Side Chains at the Interface of a NIPSNAP Minibinder

The surface covered by this binder combines helices, strands and connecting loops of a NIPSNAP family protein from Nocardioides sp. HM61. The binder, a 73-residue miniprotein, meets it mainly through its first helix and its C-terminal loop, or tail. All structures and binding changes described here come from computation, not from experiment.

Target sequence: MITCVIDYTIDPAKTADFERFAAEWIRLVNEHGGQHHGYFLPAEGASDRALALFTFPSLARYEEFRALFGEHPEFIAADRIRDESGCVVRYERTFMRPVFAGDSPTA

Starting binder sequence: GAEDRNELASLVVYLLDSAVNPRDSPEAQEAFLRREVRAYARRRGVRLSDADVREIVADGRARYERIKGKPGP

Here is the predicted structure of the unmutated complex.
């Protein structure tokens, strides 16, 4: 299991666009072998930070998903939301090993 | 095994996509990739020769060339 954590800096004036971007990527992850844990937008505190977390069974399975970026029409459309609106100023992706409630100890 | 090798090559793809500093020299980038491959293999209990590490990094680089520049979420 491998979790992608994306730390976004967003444009606070364009959160509606960012929400549309987020909704599409939640769907695409869930449809293409992942489990999306949600997007998290500012409520109190900094107005320009957001997080997304989703999990794949392995880096190889993530790579299969990654290969569709810029190729599959739905992935192109989702990227266009960000590219045309400018709702994402910057992002960083980190892959982390998850520990979920009820998980068995690994060997 | 073939499954471990594929996973390690996918790690290289990830590192090229998200972690490698493009301003580092080619030599420093290669050293970083090899270090991370060895560390990941160690955590999984996979033994790698120096030749294995070189081949895995080369494989990941070739895979990355086909997908680079396509950012996603």
């Amino acid at each position: 299991m491998i979790t992608c954590v994306i730390d976004y800096t967003i444009d606070p004036a364009k959160t509606a666009d960012f929400e549309r971007f987020a909704a599409e990527w939640i769907r695409l992850v869930n449809e293409h072998g992942g489990q999306h844990h949600g997007y998290f937008l500012p409520a109190e505190g900094a107005s320009d930070r957001a997080l997304a977390l989703f999990t794949f069974p392995s880096l190889a399975r993530y790579e299969e998903f990654r290969a569709l970026f810029g190729e599959h029409p739905e992935f192109i459309a989702a990227d266009r939301i960000r590219d045309e609106s400018g709702c994402v100023v910057r992002y960083e992706r980190t892959f982390m090993r998850p520990v979920f409630a009820g998980d068995s100890p690994t060997a | 095994g073939a499954e471990d090798r594929n996973e390690l090559a996918s790690l290289v793809v990830y590192l090229l996509d998200s972690a490698v500093n493009p301003r580092d020299s080619p030599e420093a980038q290669e050293a970083f990739l090899r270090r991370e491959v060895r560390a990941y293999a160690r955590r999984r209990g996979v033994r790698l020769s120096d030749a294995d590490v070189r081949e895995i990094v080369a494989d990941g680089r070739a895979r990355y060339e086909r997908i680079k520049g396509k950012p996603g979420p």

Every substitution is in the binder. Each variant is compared with the parent sequence, the best design up to that point.

What happens on changing aspartate 17 to glutamine in the first helix, with glycine 72 to tryptophan and proline 73 to tryptophan in the tail?

Result: Predicted affinity is far lower, and the variant cannot be placed reliably. In the parent, Asp17 forms a salt bridge with target Arg66, the Gly72 backbone hydrogen-bonds to target Asp79 and Arg82, and Pro73 nestles against target Ile6, Trp25, Phe54 and Phe69. Lost charge or added bulk could be responsible.

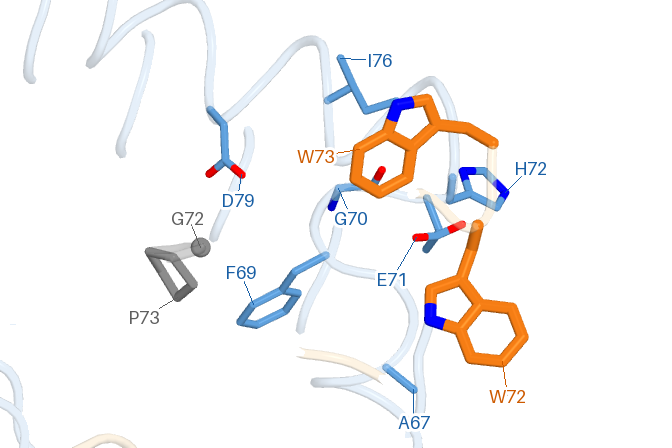
Glycine 72 to tryptophan and proline 73 to tryptophan, overlaid on the parent's pose near target Phe69, Gly70 and Asp79, with old side chains gray, new ones orange and target residues blue. Dashes in these pictures mark polar contacts in a single prediction; the description keeps to bonds found in a majority of the models.

What about proline 73 to phenylalanine alone?

Result: Predicted binding is essentially unchanged, so the parent stays. Phe73 keeps proline's hydrophobic partners and its backbone hydrogen bond to target Arg93, and also reaches target Tyr62 and Phe65. Binder Asp17 gains a salt bridge to Arg93, while binder Pro71 leaves target Arg82. The pocket apparently accepts a larger ring without rewarding it.

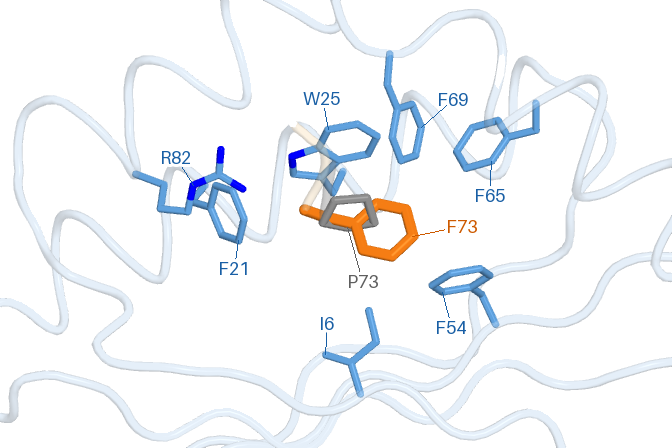
Proline 73 to phenylalanine among target Ile6, Trp25, Phe54, Phe65 and Phe69.

How does aspartate 17 to tyrosine fare?

Result: It is predicted to weaken binding. The variant's position is uncertain, but a neutral ring cannot reproduce the salt bridge to target Arg66, which may explain the loss.

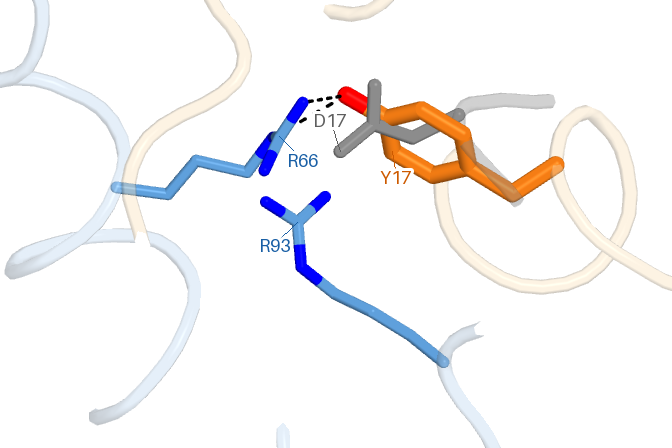
Aspartate 17 to tyrosine beside target Arg66 and Arg93.

What does serine 10 to glutamate do in the first helix?

Result: The substitution is predicted to be very damaging. Ser10 lies against target Leu59 and Ala60 and hydrogen-bonds to target Glu63. No dependable arrangement emerges for the variant, but a longer, negative side chain would plausibly crowd this spot and repel Glu63.

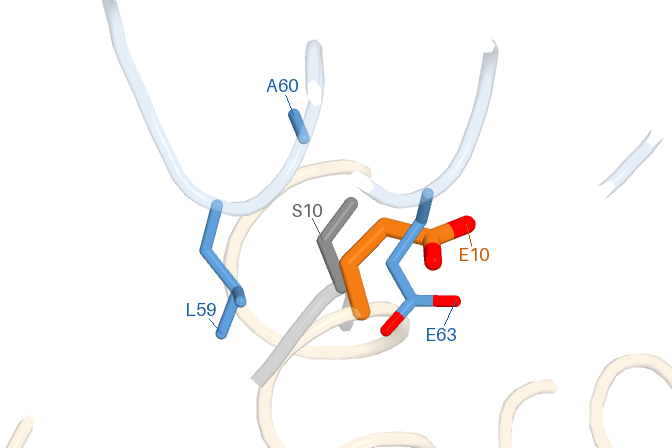
Serine 10 to glutamate near target Leu59, Ala60 and Glu63.

What follows from combining valine 13 to histidine, aspartate 17 to glutamate and glycine 72 to asparagine?

Result: Predicted binding is much weaker, with no trustworthy model of the complex. Val13 had rested on target Glu63. Glutamate keeps the charge at 17 but lengthens its reach, and asparagine may hinder the backbone bonds made by Gly72. The effects cannot be separated.

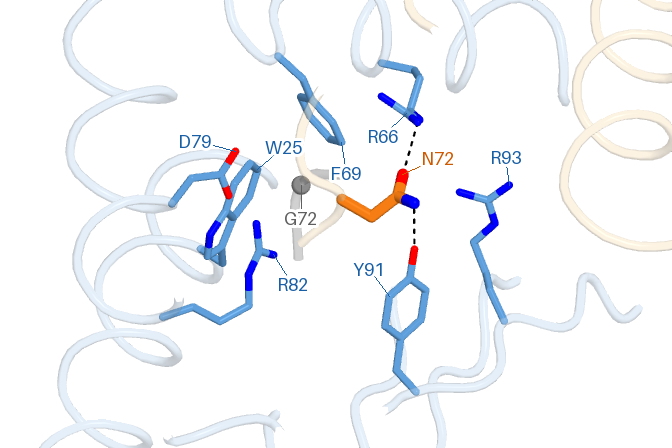
Glycine 72 to asparagine with target Asp79, Arg82, Tyr91 and Arg93.

In the third helix, what is the effect of arginine 63 to threonine?

Result: Predicted affinity is sharply lower. Binder Arg63 forms a salt bridge with target Glu63, which short, neutral threonine cannot replace. That is the likely cause, though the variant's placement is unresolved.

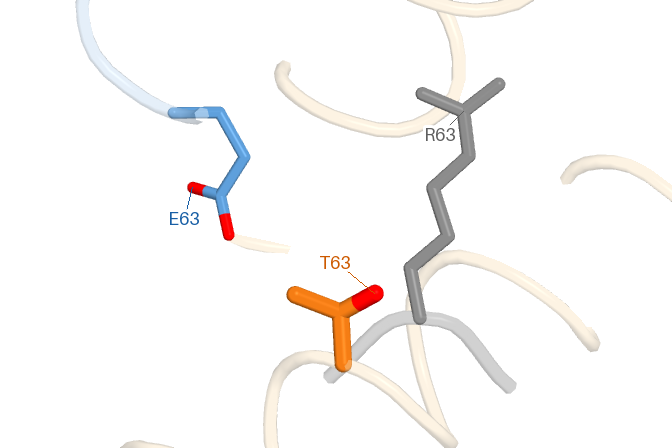
Arginine 63 to threonine opposite target Glu63.

How do asparagine 6 to tyrosine, aspartate 17 to tyrosine and tyrosine 40 to alanine act together?

Result: They are predicted to diminish binding, and the fit to the target is uncertain. In the parent, Asn6 only grazes target Ala60, while Tyr40, in the second helix, leans on target Leu59. Tyrosine at 17 is unfavorable by itself, so little can be concluded about the other two.

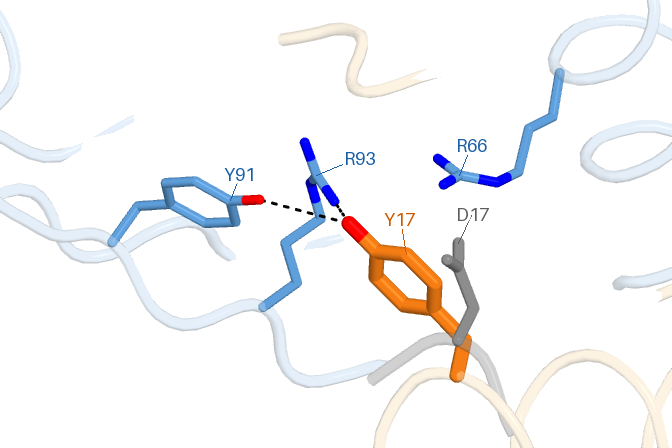
Aspartate 17 to tyrosine near target Arg66, Tyr91 and Arg93.

What comes of serine 18 to aspartate in the first helix?

Result: It is predicted to boost binding greatly, and this variant becomes the parent sequence. Ser18 has no lasting contact, whereas Asp18 lies against target Arg93 and forms a salt bridge with it. Binder Asp17 now pairs with Arg93 too, and binder Tyr14 hydrogen-bonds to that residue's backbone. The adjacent carboxylates seem well matched to the target's two arginines.

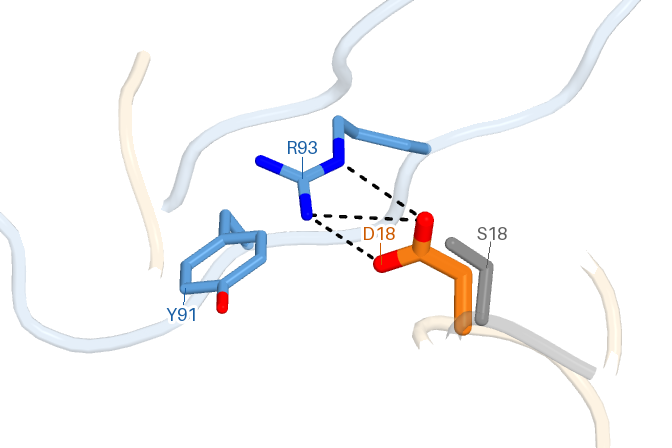
Serine 18 to aspartate beside target Tyr91 and Arg93.

One helical turn away, what does tyrosine 14 to isoleucine do?

Result: Predicted binding is stronger, and the substitution is carried forward. Tyr14 touches target Thr94 and Phe95 besides bonding to the Arg93 backbone. Ile14 gives up that bond and sits against target Leu59, Tyr62 and Phe95. A compact hydrocarbon side chain appears to suit this hydrophobic patch better.

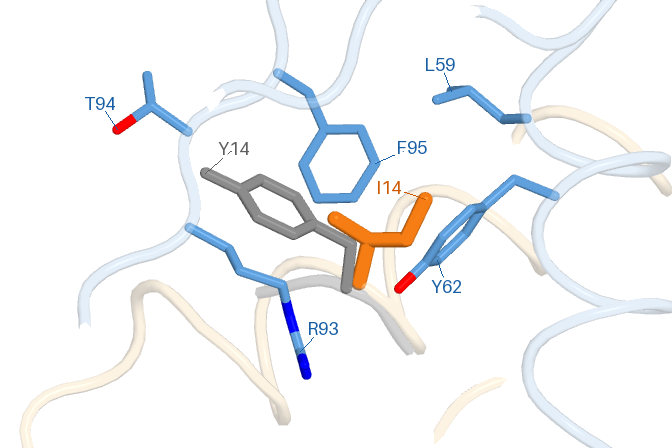
Tyrosine 14 to isoleucine among target Leu59, Tyr62, Arg93, Thr94 and Phe95.

How does aspartate 17 to alanine compare with this parent?

Result: Predicted affinity is lower. Asp17 bridges target Arg66 and Arg93, while alanine merely brushes Arg66. Since even a small replacement does harm, bulk is probably not the only problem with tyrosine here.

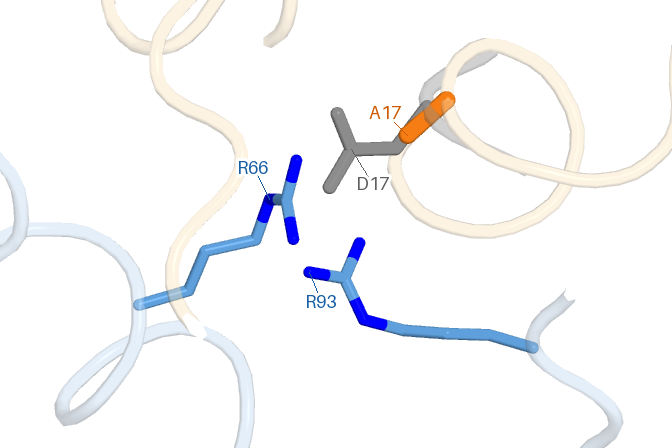
Aspartate 17 to alanine with target Arg66 and Arg93.

What happens with serine 10 to alanine and valine 13 to leucine, plus lysine 70 to aspartate in the tail?

Result: The combination is predicted to be advantageous and becomes the parent sequence. Ala10 stays against target Leu59 and Glu63 without serine's hydrogen bond, and Leu13 rests on Glu63 as valine did. Asp70 still touches target Phe69 and Gly70, but loses a backbone bond to target Arg66 and sits near the like-charged target Asp79. Binder Lys68 gains contact with target Gly70 and Glu71. These mixed changes do not clearly explain the gain, and no single substitution can be credited.

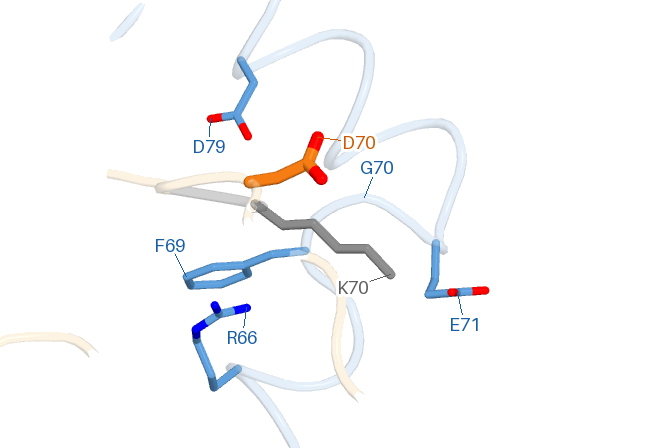
Lysine 70 to aspartate near target Arg66, Phe69, Gly70, Glu71 and Asp79.

What is the effect of aspartate 17 to asparagine?

Result: This is predicted to weaken binding. Asparagine has nearly the same shape and hydrogen-bonds to target Arg66, but the salt bridges to Arg66 and Arg93 are gone. The comparison points to charge as what matters.

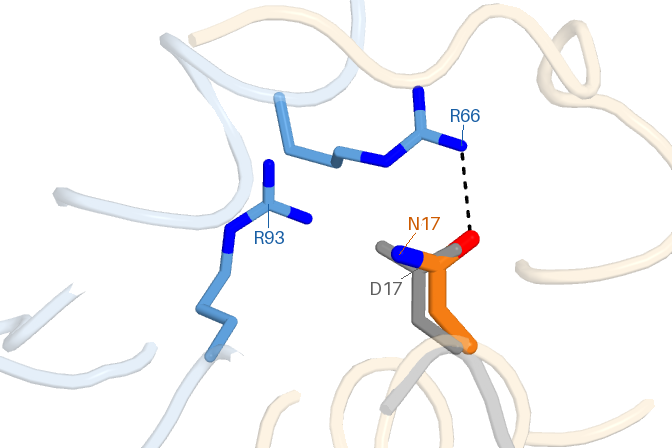
Aspartate 17 to asparagine facing target Arg66 and Arg93.

How does leucine 13 to asparagine fare?

Result: Predicted binding is weaker. Asn13 trades leucine's packing for a hydrogen bond to target Glu63, and the binder's Asp70 backbone bonds to target Arg66. The new bonds apparently do not repay the lost nonpolar contact, and asparagine is also a poorer helix former.

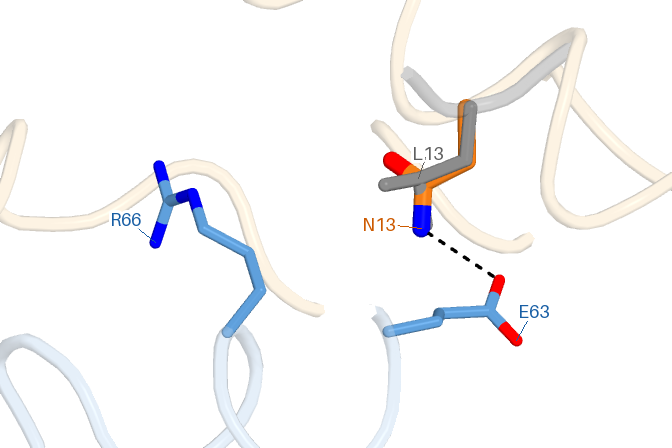
Leucine 13 to asparagine beside target Glu63 and Arg66.

Near the start of the first helix, what does glutamate 7 to glutamine do?

Result: It is predicted to be tolerated, with no real change, and the parent is retained. Both side chains hydrogen-bond to the backbone of target Leu59 and Ala60. Gln7 also bonds to target Ser58, which glutamate simply touches. Hydrogen bonding seems to count for more than charge here.

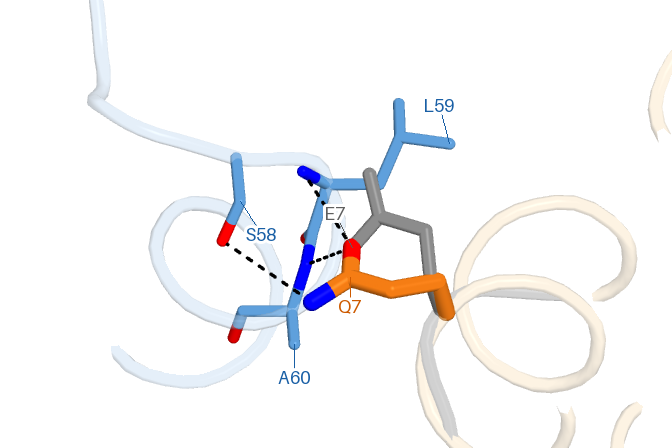
Glutamate 7 to glutamine with target Ser58, Leu59 and Ala60.

What follows from isoleucine 14 to alanine, arginine 63 to phenylalanine and aspartate 70 to asparagine?

Result: Predicted affinity is much lower, and the binder finds no reliable position. Alanine offers the patch around target Phe95 less to touch, and phenylalanine cannot form a salt bridge with target Glu63. Either could outweigh any benefit from removing the negative charge near target Asp79.

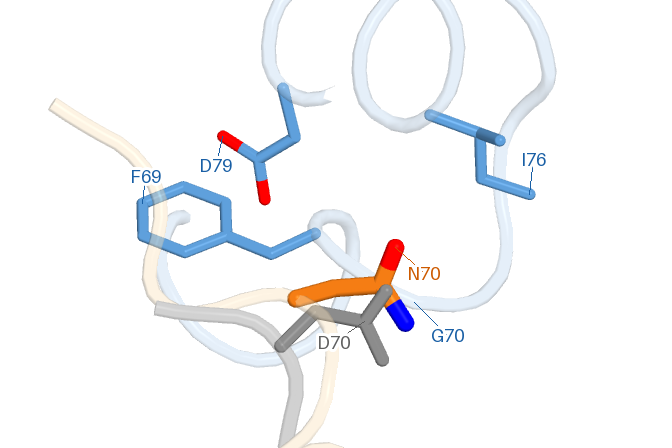
Aspartate 70 to asparagine near target Phe69, Gly70, Ile76 and Asp79.

What about aspartate 18 to glutamine?

Result: The substitution is predicted to diminish binding. Gln18 touches target Arg93 and Phe95 and bonds to the Arg93 backbone, but both binder salt bridges to Arg93, from positions 17 and 18, disappear. As with serine, a neutral residue seems to serve less well.

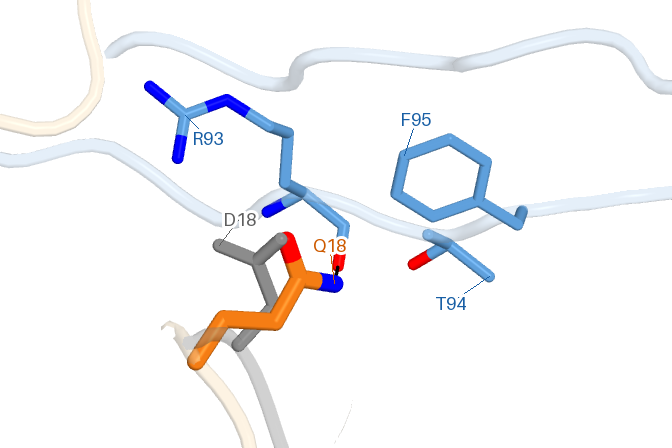
Aspartate 18 to glutamine beside target Arg93, Thr94 and Phe95.

How do isoleucine 14 to leucine, lysine 68 to tyrosine and aspartate 70 to asparagine act together?

Result: They are predicted to be highly damaging, and the modelled complex is too uncertain to interpret. Tyrosine forfeits the salt bridge from Lys68 to target Glu71, and leucine changes the shape presented to the hydrophobic patch. Asn70 appears in two unfavorable combinations but never alone, so its role remains unknown.

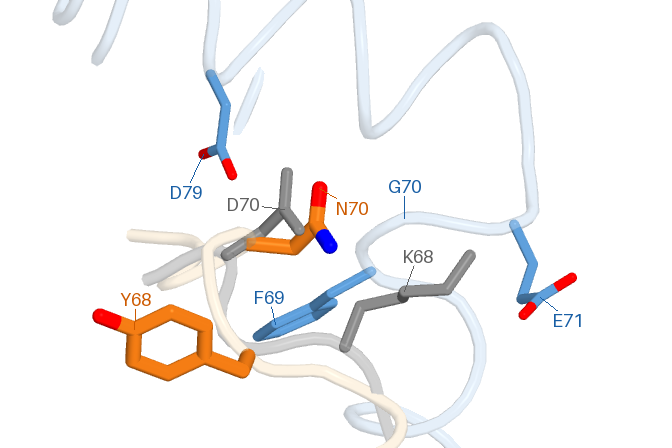
Lysine 68 to tyrosine and aspartate 70 to asparagine near target Phe69, Gly70, Glu71 and Asp79.

What comes of leucine 13 to tyrosine?

Result: Predicted binding is far weaker. Tyr13 still rests on target Glu63 and now touches and hydrogen-bonds to target Arg66. In the binder's tail, the backbone bond to Arg66 passes from Lys68 to Asp70, and Lys68 stops packing on target Gly70 and Glu71. The ring may disturb the tail, although a similar Asp70 bond appears with asparagine at 13.

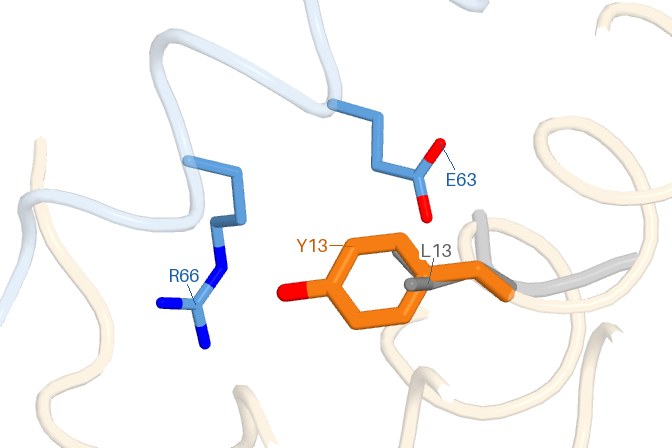
Leucine 13 to tyrosine with target Glu63 and Arg66.

The best design overall carries serine 10 to alanine, valine 13 to leucine, tyrosine 14 to isoleucine, serine 18 to aspartate and lysine 70 to aspartate. Its interface is modelled with confidence, and its predicted binding is far stronger than the starting binder's.

Final binder sequence: GAEDRNELAALVLILLDDAVNPRDSPEAQEAFLRREVRAYARRRGVRLSDADVREIVADGRARYERIKGDPGP

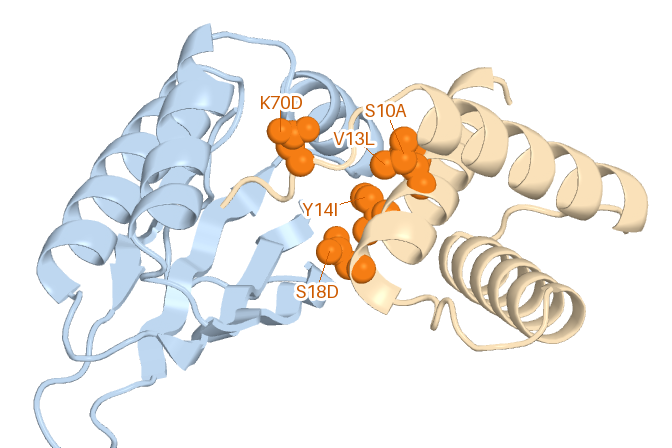
The final complex, with the target pale blue, the binder pale orange and the side chains that differ from the start as orange spheres.

For this target, the predictions favor aspartates at binder positions 17 and 18, facing target Arg66 and Arg93, and arginine at binder position 63, facing target Glu63. They favor isoleucine over tyrosine at 14, against target Leu59, Tyr62 and Phe95. Position 10 appears to suit a small, neutral side chain, position 13 an aliphatic one, and position 7 either glutamate or glutamine.

In the tail, proline or phenylalanine at 73 occupies the hydrophobic pocket. Lys68 and Gly72 also make polar contacts in the model, though neither is varied alone. The predictions argue against neutral residues at 17 or 18, glutamate at 10, asparagine or tyrosine at 13, and losing the binder's arginine at 63.